The surface this nanobody covered on UPF0122 protein BN491_01321, from Eubacteriales, was mostly helical: a hydrophobic patch beside a stretch of small residues with accessible backbone, flanked by acidic side chains. All structures here were predicted, and effects on binding were inferred from those models rather than measured.

Target sequence: MQNKLELSLLIDYYGAFLTDNQCEMLKLNCEEDFSLAEIAEQKGISRQGVRDALQRGEKILLEMEEKLGLAARDRRLKVLIAELSAEVRRCTFNEAARERINTLLSQLTEITEGKDGI

Starting nanobody: QVQLQESGGGLVQAGGSLRLSCAASGTLEGVTLMGWYRQAPGKQREWVAGIFRGVIPVYADFVKGRFTISRDNAKNTVFLQMNSLKPEDTAVYYCNRATNRRGNWIKPWGKGTQVTVSS

Folding the sequences together gives this model.
């Protein structure tokens, strides 16, 4: 369960480094909770073939996080944004300033939630 | 839609070099990854090298500094310079691009370009 959640998160960052076959099988296993047997039956291949594709895909996702660190960076950014939001709530601002600050916080949150290509 | 054309493969001796080209028929702006995959006989396709978010070259571990990916934005072309080639590099090489971090590759894949390294 925990490993599937972590792998699903890493697909959000590094799915493009997988082959289409690896990516589809990882999504079926980690996000749709298909067993190896169910994937093998759906794809018309052996259970060993499914296991091999999942293992290779997992290795790639972990290697890319080691090289690029995007998931860890965004996790830290989300913590900092939450802390900043809490400090802003303790402060007094006029309404225009508060509205501008809230807009900036919302924009930061959107960036950390996977708006690729910006 | 964008079409990709691989070229530049051939037969070389071990230790030799080849330069692969991938020409795109449309813009590659905004893609998450543009790069190269390969498939050896009897093996699954595997990622080789790519340009992440248009600027960051990233390589599979087996490359070990032997290959260099580059891009000519003016011509919508991506290159893979392959040096110090080994027989293990023998494969069909494909280029593709992903438009987002979760994939979205061009399908079907192209015909690829054959690289054969003899000893």
């Amino acid at each position: 369960m925990q490993n599937k959640l972590e792998l699903s998160l890493l697909i959000d960052y590094y799915g493009a480094f997988l082959t289409d076959n690896q990516c589809e099988m990882l999504k079926l296993n980690c996000e749709e909770d298909f067993s190896l047997a169910e994937i093998a039956e759906q794809k018309g291949i052996s259970r060993q073939g499914v296991r091999d594709a999942l293992q290779r895909g997992e290795k790639i996702l972990l290697e890319m996080e080691e090289k690029l660190g995007l998931a860890a960076r965004d996790r830290r950014l989300k913590v900092l944004i939450a802390e900043l939001s809490a400090e802003v709530r303790r402060c007094t601002f006029n309404e225009a300033a508060r509205e501008r600050i809230n807009t900036l916080l919302s924009q930061l949150t959107e960036i950390t939630e996977g708006k690729d290509g910006i | 839609q964008v079409q990709l054309q691989e070229s530049g493969g051939g037969l070389v001796q071990a230790g030799g070099s080849l330069r692969l080209s991938c020409a795109a028929s449309g813009t590659l702006e905004g893609v998450t990854l543009m790069g190269w995959y390969r498939q050896a006989p009897g093996k699954q396709r595997e990622w080789v090298a790519g340009i992440f978010r248009g600027v960051i070259p990233v390589y599979a571990d087996f490359v070990k500094g032997r290959f260099t990916i580059s891009r000519d934005n003016a011509k919508n072309t991506v290159f893979l310079q392959m040096n110090s080639l080994k027989p293990e590099d023998t494969a069909v090489y494909y280029c593709n691009r992903a438009t987002n971090r979760r994939g979205n590759w061009i399908k079907p894949w192209g015909k690829g370009t054959q690289v054969t390294v003899s000893s």

Numbering runs sequentially along each chain, without an antibody scheme. Initially, the binder's L33, W47, F52 and V58 covered the target's hydrophobic patch of F17, M64, L68 and L70. CDR3 lay across target G15 and A16 and formed salt bridges to D12, D20 and E31.

The first candidate combined L33R and R101G and was predicted to bind more weakly. Binder L33 had rested against target A16 and F17, while R101 had hydrogen-bonded to the backbone of D12, G15 and A16. The variant could not be placed reliably. Either a charge beside F17 or a floppier CDR3 could have been responsible.

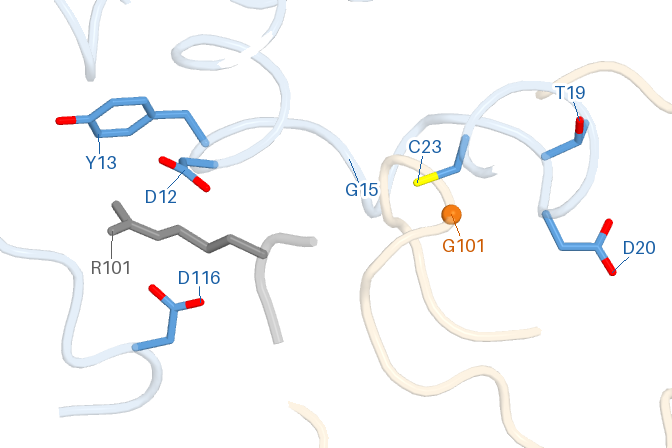
R101G overlaid on the earlier pose near D12, Y13 and G15, with the old side chain gray, the new one orange and target residues blue. The close-ups each come from a single predicted structure, whose polar contacts are dashed; only those that persist from model to model count as bonds in the text.

With T32I and N100R, the modelled interaction got stronger. Both original residues had only grazed target A16. The binder settled differently, with I32 brushing G117 and R100 forming salt bridges to target D12 and D116, plus a hydrogen bond to D12's backbone. Binder R101 lost its bonds to G15 and A16, while W105 gained contacts with I11 and Y13. Arginine suits such an acidic site, though neither change was tested alone. This became the current lead.

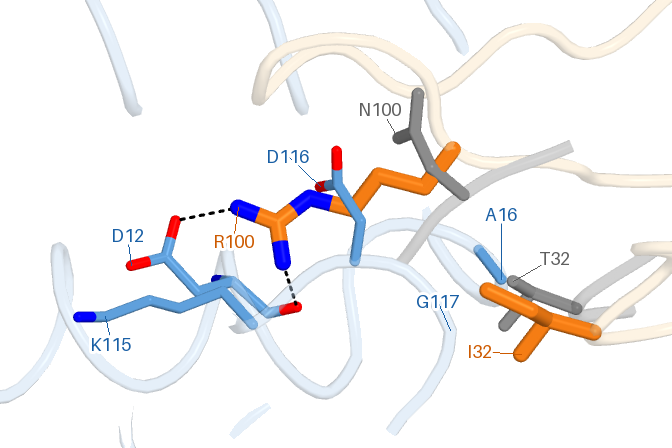
N100R and T32I with target D12, A16, D116 and G117.

I56E, in CDR2, was predicted to weaken binding sharply. The isoleucine had made only light contact with target L68, yet the glutamate variant had no dependable placement. A carboxylate is probably costly at the rim of a hydrophobic patch, where it could lose water without finding a partner.

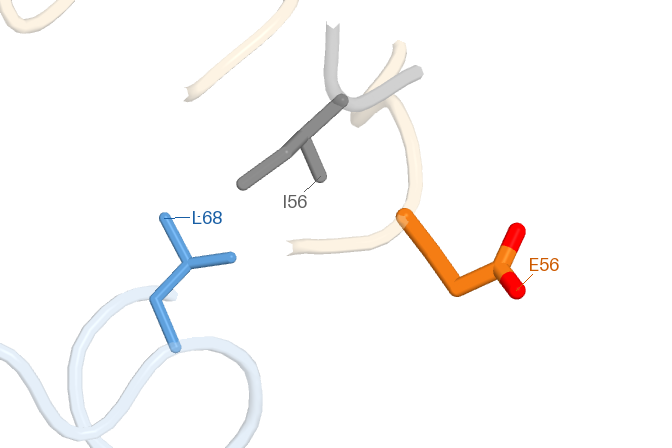
I56E beside target L68.

Pairing I56E with R102G also gave much weaker predicted binding. Binder R102 had held target D116 through a backbone hydrogen bond, and no credible complex emerged. Since I56E alone did the same, this said little about the glycine.

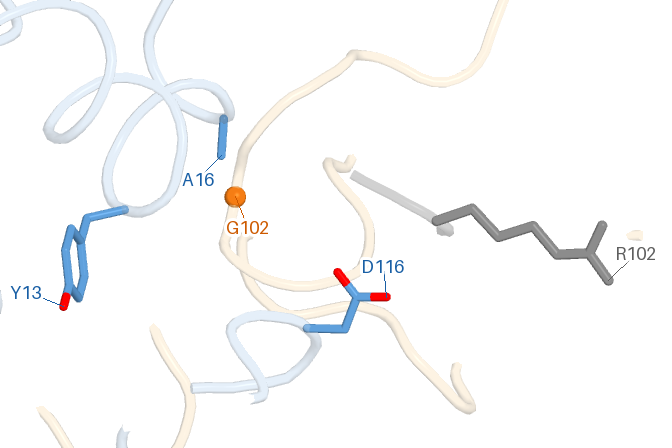
R102G overlaid on the earlier pose near target Y13, A16 and D116.

The candidate carrying R53Q and K107S was predicted to bind worse. Binder R53 had sat near the like-charged target R73 but also bonded to I118's backbone; glutamine merely skimmed R73. Binder K107 had reached target D20 and the backbone of G15 and L18, whereas serine held nothing consistently. The binder moved, losing its L33 contact with A16 and its F52 contact with F17. Any relief of repulsion apparently did not cover the losses.

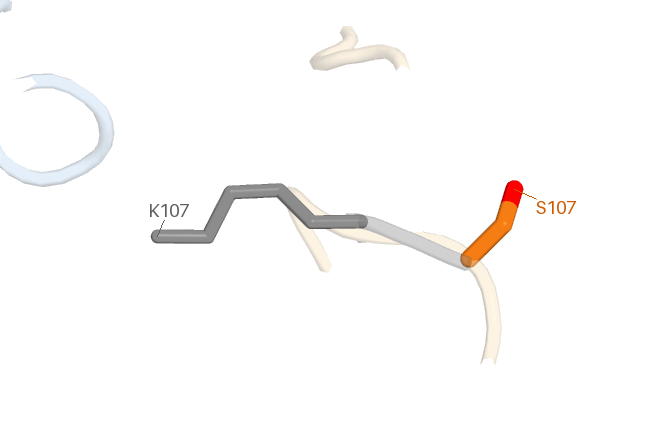
K107S, with the old binder overlaid on the new pose and no target residue close enough to draw.

G103Y with W105H weakened the modelled interaction. Binder W105 had lain over target Y13, G15 and A16 and hydrogen-bonded to I11's backbone, but histidine kept no lasting contact. Tyrosine, replacing a glycine that had scarcely reached the target, took over G15 and A16 as the binder shifted. Its ring seemed an incomplete substitute for the larger indole.

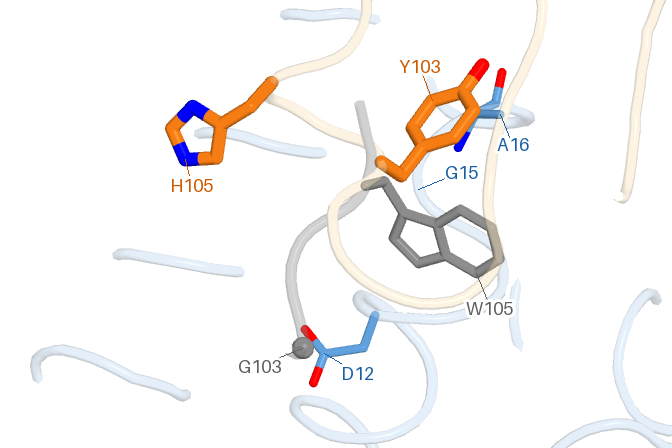
W105H and G103Y near target D12, G15 and A16, with the old binder overlaid on the new pose.

W105L on its own was predicted to bind more weakly. Leucine only brushed target A16, and the repositioned binder again lost the L33 contact with A16 and the F52 contact with F17. Hydrophobicity alone appeared insufficient, since leucine lacks both tryptophan's broad face and its side-chain hydrogen-bond donor.

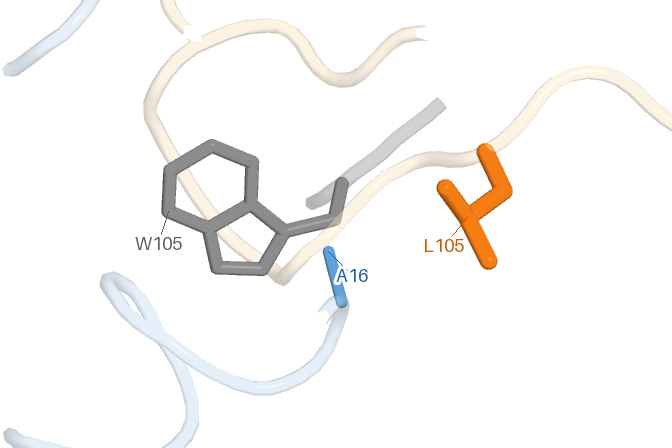
W105L near target A16, with the old binder overlaid on the new pose.

Tried alone, R102G left predicted binding essentially unchanged. Glycine kept the backbone hydrogen bond to target D116, so the arginine side chain looked dispensable. The current lead stayed as it was.

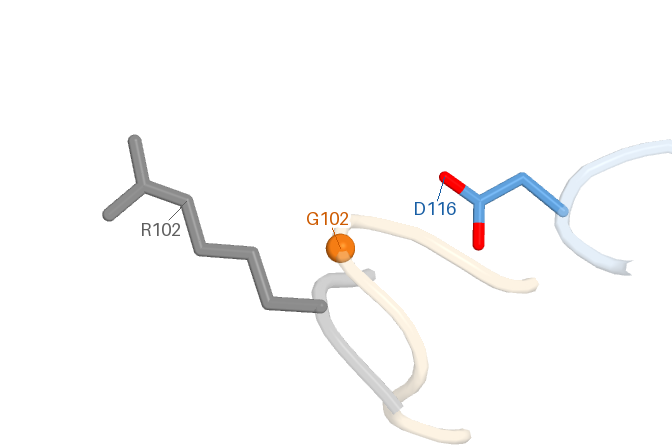
R102G beside target D116.

V58S plus R100K was predicted to bind far worse, and the model found no convincing arrangement. Binder V58 had covered target F17 and M64, which a small polar serine would do poorly. Lysine retained R100's charge but not the guanidinium group suited to bridging D12 and D116. Either loss could have mattered.

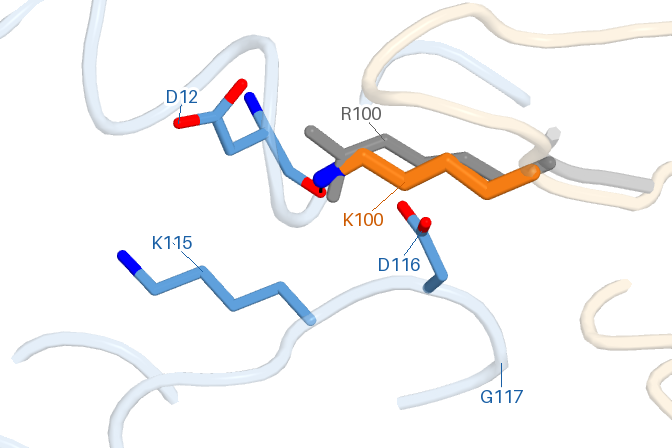
R100K with target D12, K115, D116 and G117.

Two tyrosines, R100Y and W105Y, were predicted to weaken binding. Y100 made no persistent contact, giving up the salt bridges to target D12 and D116. Y105 bonded to the backbone of target A16 and L18 instead of covering Y13, and the binder shifted. Aromatic character alone did not seem to replace what these positions had supplied.

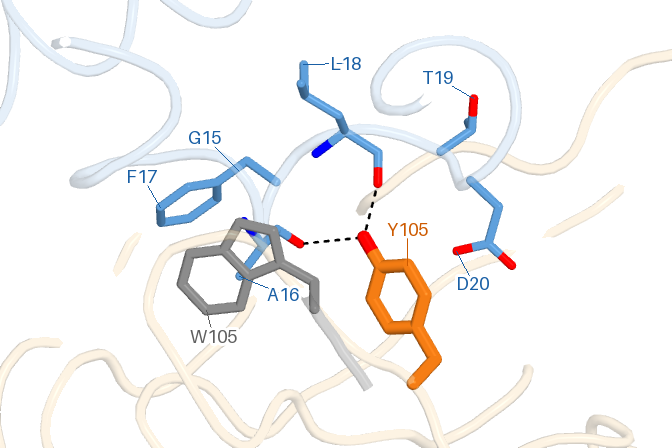
W105Y near target G15, A16 and L18, with the old binder overlaid on the new pose.

The modelled interaction became much weaker with I56M and G103Q. Binder I56 had only skirted target L68, and G103 had skirted K27 and D116. The variant yielded no trustworthy complex, which such slight contacts do not explain. Position 56 may need a branched shape, or the loop may need glycine's flexibility.

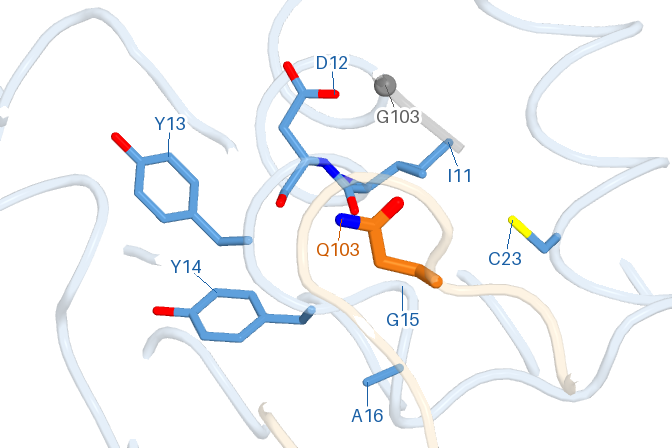
G103Q overlaid on the earlier pose near target D12, Y13 and G15.

R100W with W105D was predicted to bind worse, leaving the binder's placement uncertain. The pair removed the positive charge between target D12 and D116 and replaced the indole over Y13, G15 and A16 with an acid, plausibly a poor match for an already acidic neighborhood.

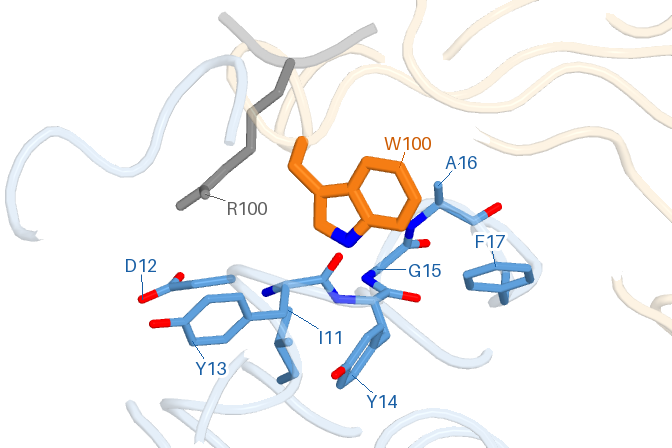
R100W overlaid on the earlier pose near target D12, Y13 and A16.

R101Q and R102Y together made little difference to predicted binding. Binder R101 had been in marginal contact with target D116, and R102 had bonded to it through the backbone. Neither replacement engaged the target consistently, suggesting that these arginines contributed little. The changes were not kept.

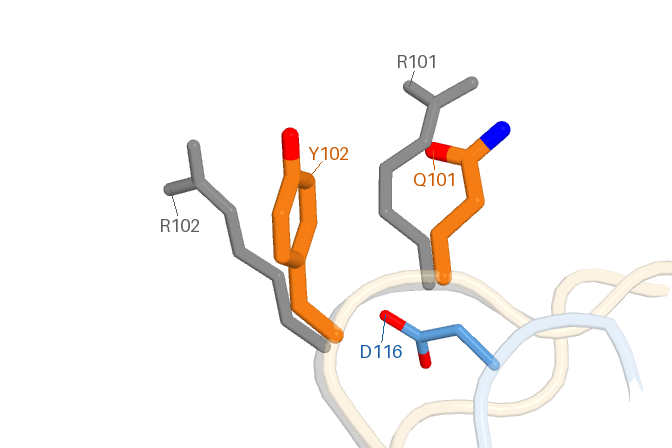
R102Y and R101Q near target D116.

Combining R102G with K107L was predicted to strengthen binding. Binder G102 kept the backbone bond to target D116, while L107 gave up the lysine's D20 salt bridge and backbone bonds without replacing them. Elsewhere, binder R100 bonded to target K115's backbone, and both R100 and W105 met I118. Because R102G alone was neutral, K107L probably mattered, alone or with the glycine, perhaps by letting CDR3 settle against the target's C-terminal tail. Both changes entered the current lead.

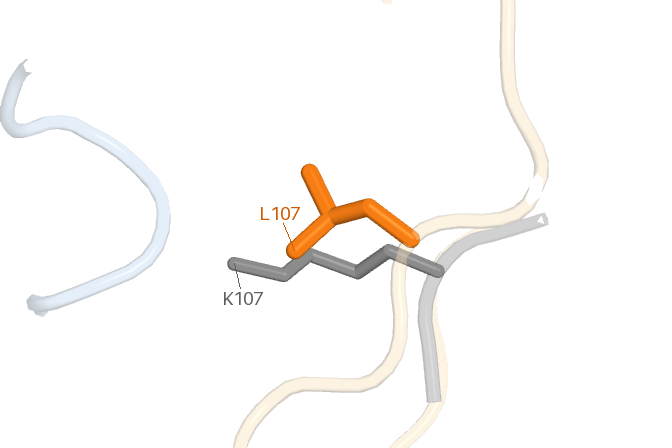
K107L, with the old binder overlaid on the new pose and no target residue close enough to draw.

With R101D, the design was predicted to bind more weakly. Binder R101 had only grazed target D116, and aspartate made no stable contact. Binder R100 gained a salt bridge to D12 but lost its hold on K115 and D116, and G102 lost its D116 bond too. Since glutamine had been tolerated here in an earlier pair, repulsion from D116 seemed likelier than a need for arginine.

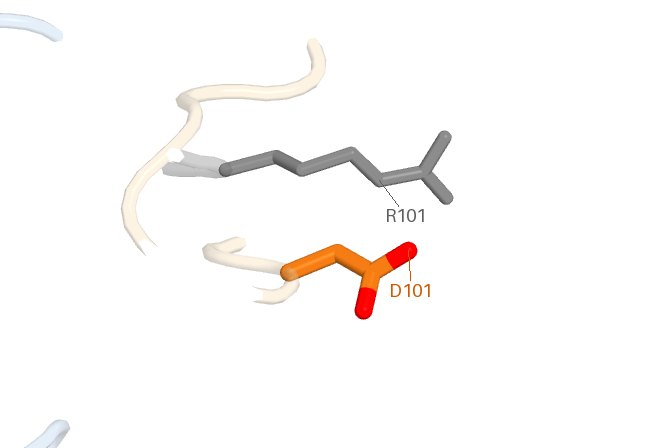
R101D, with the old binder overlaid on the new pose and no target residue close enough to draw.

I56E together with R101D was predicted to weaken binding greatly. Binder I56 by now sat against target L68, and R101 lay near D116. No reliable complex formed in the model, consistent with each acid having been unfavorable separately.

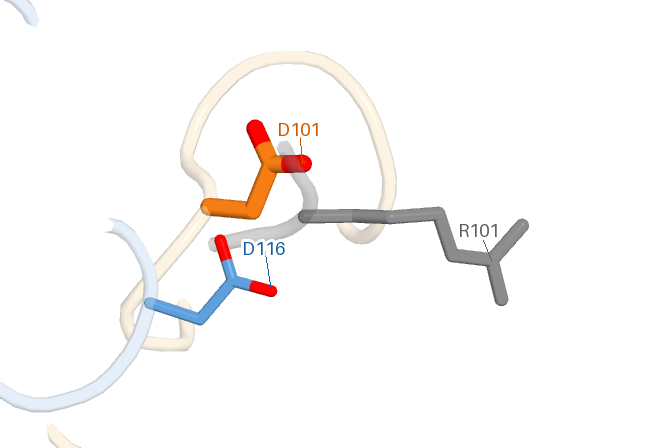
R101D overlaid on the earlier pose near target D116.

The single change V58L was predicted to bind more tightly. Valine had contacted target F17, M64 and K67; leucine kept F17 and reached L68 instead of the other two. Its extra length probably fitted the hydrophobic patch better. Binder Q44 also gained a hydrogen bond to target T19, and the change was kept.

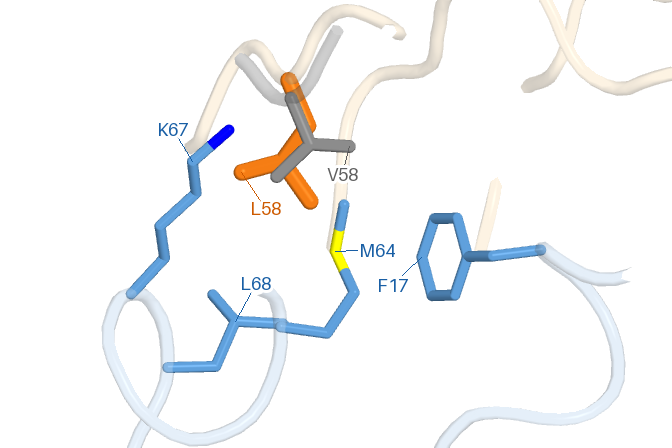
V58L with target F17, M64, K67 and L68.

That candidate was the best overall, carrying T32I, V58L, N100R, R102G and K107L. It was predicted to bind far better than the starting nanobody, although its modelled interface was only moderately confident.

Final sequence: QVQLQESGGGLVQAGGSLRLSCAASGTLEGVILMGWYRQAPGKQREWVAGIFRGVIPLYADFVKGRFTISRDNAKNTVFLQMNSLKPEDTAVYYCNRATRRGGNWILPWGKGTQVTVSS

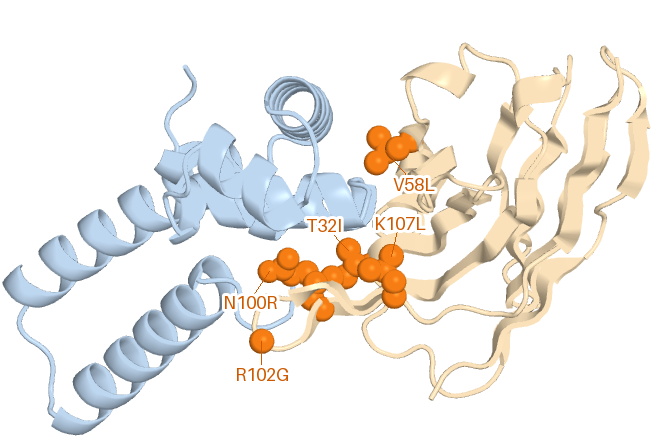
The final complex, with the target pale blue, the binder pale orange and side chains differing from the start as orange spheres.

For this target, the predictions favor hydrophobic cover over F17, M64, L68 and L70, supplied by binder L33, W47, F52, I56 and L58. In CDR3 they favor tryptophan at 105, spanning target Y13, G15, A16 and I118, and arginine at 100, which ended up bonding to D12's backbone and lying against D116 and I118. Position 100 was only ever changed in pairs, so its case is less certain. Binder position 102 needs no particular side chain among those tried, and the salt bridge from 107 to target D20 appears expendable. The models argue against an acid at binder 56 or 101, and against trading W105 for something smaller.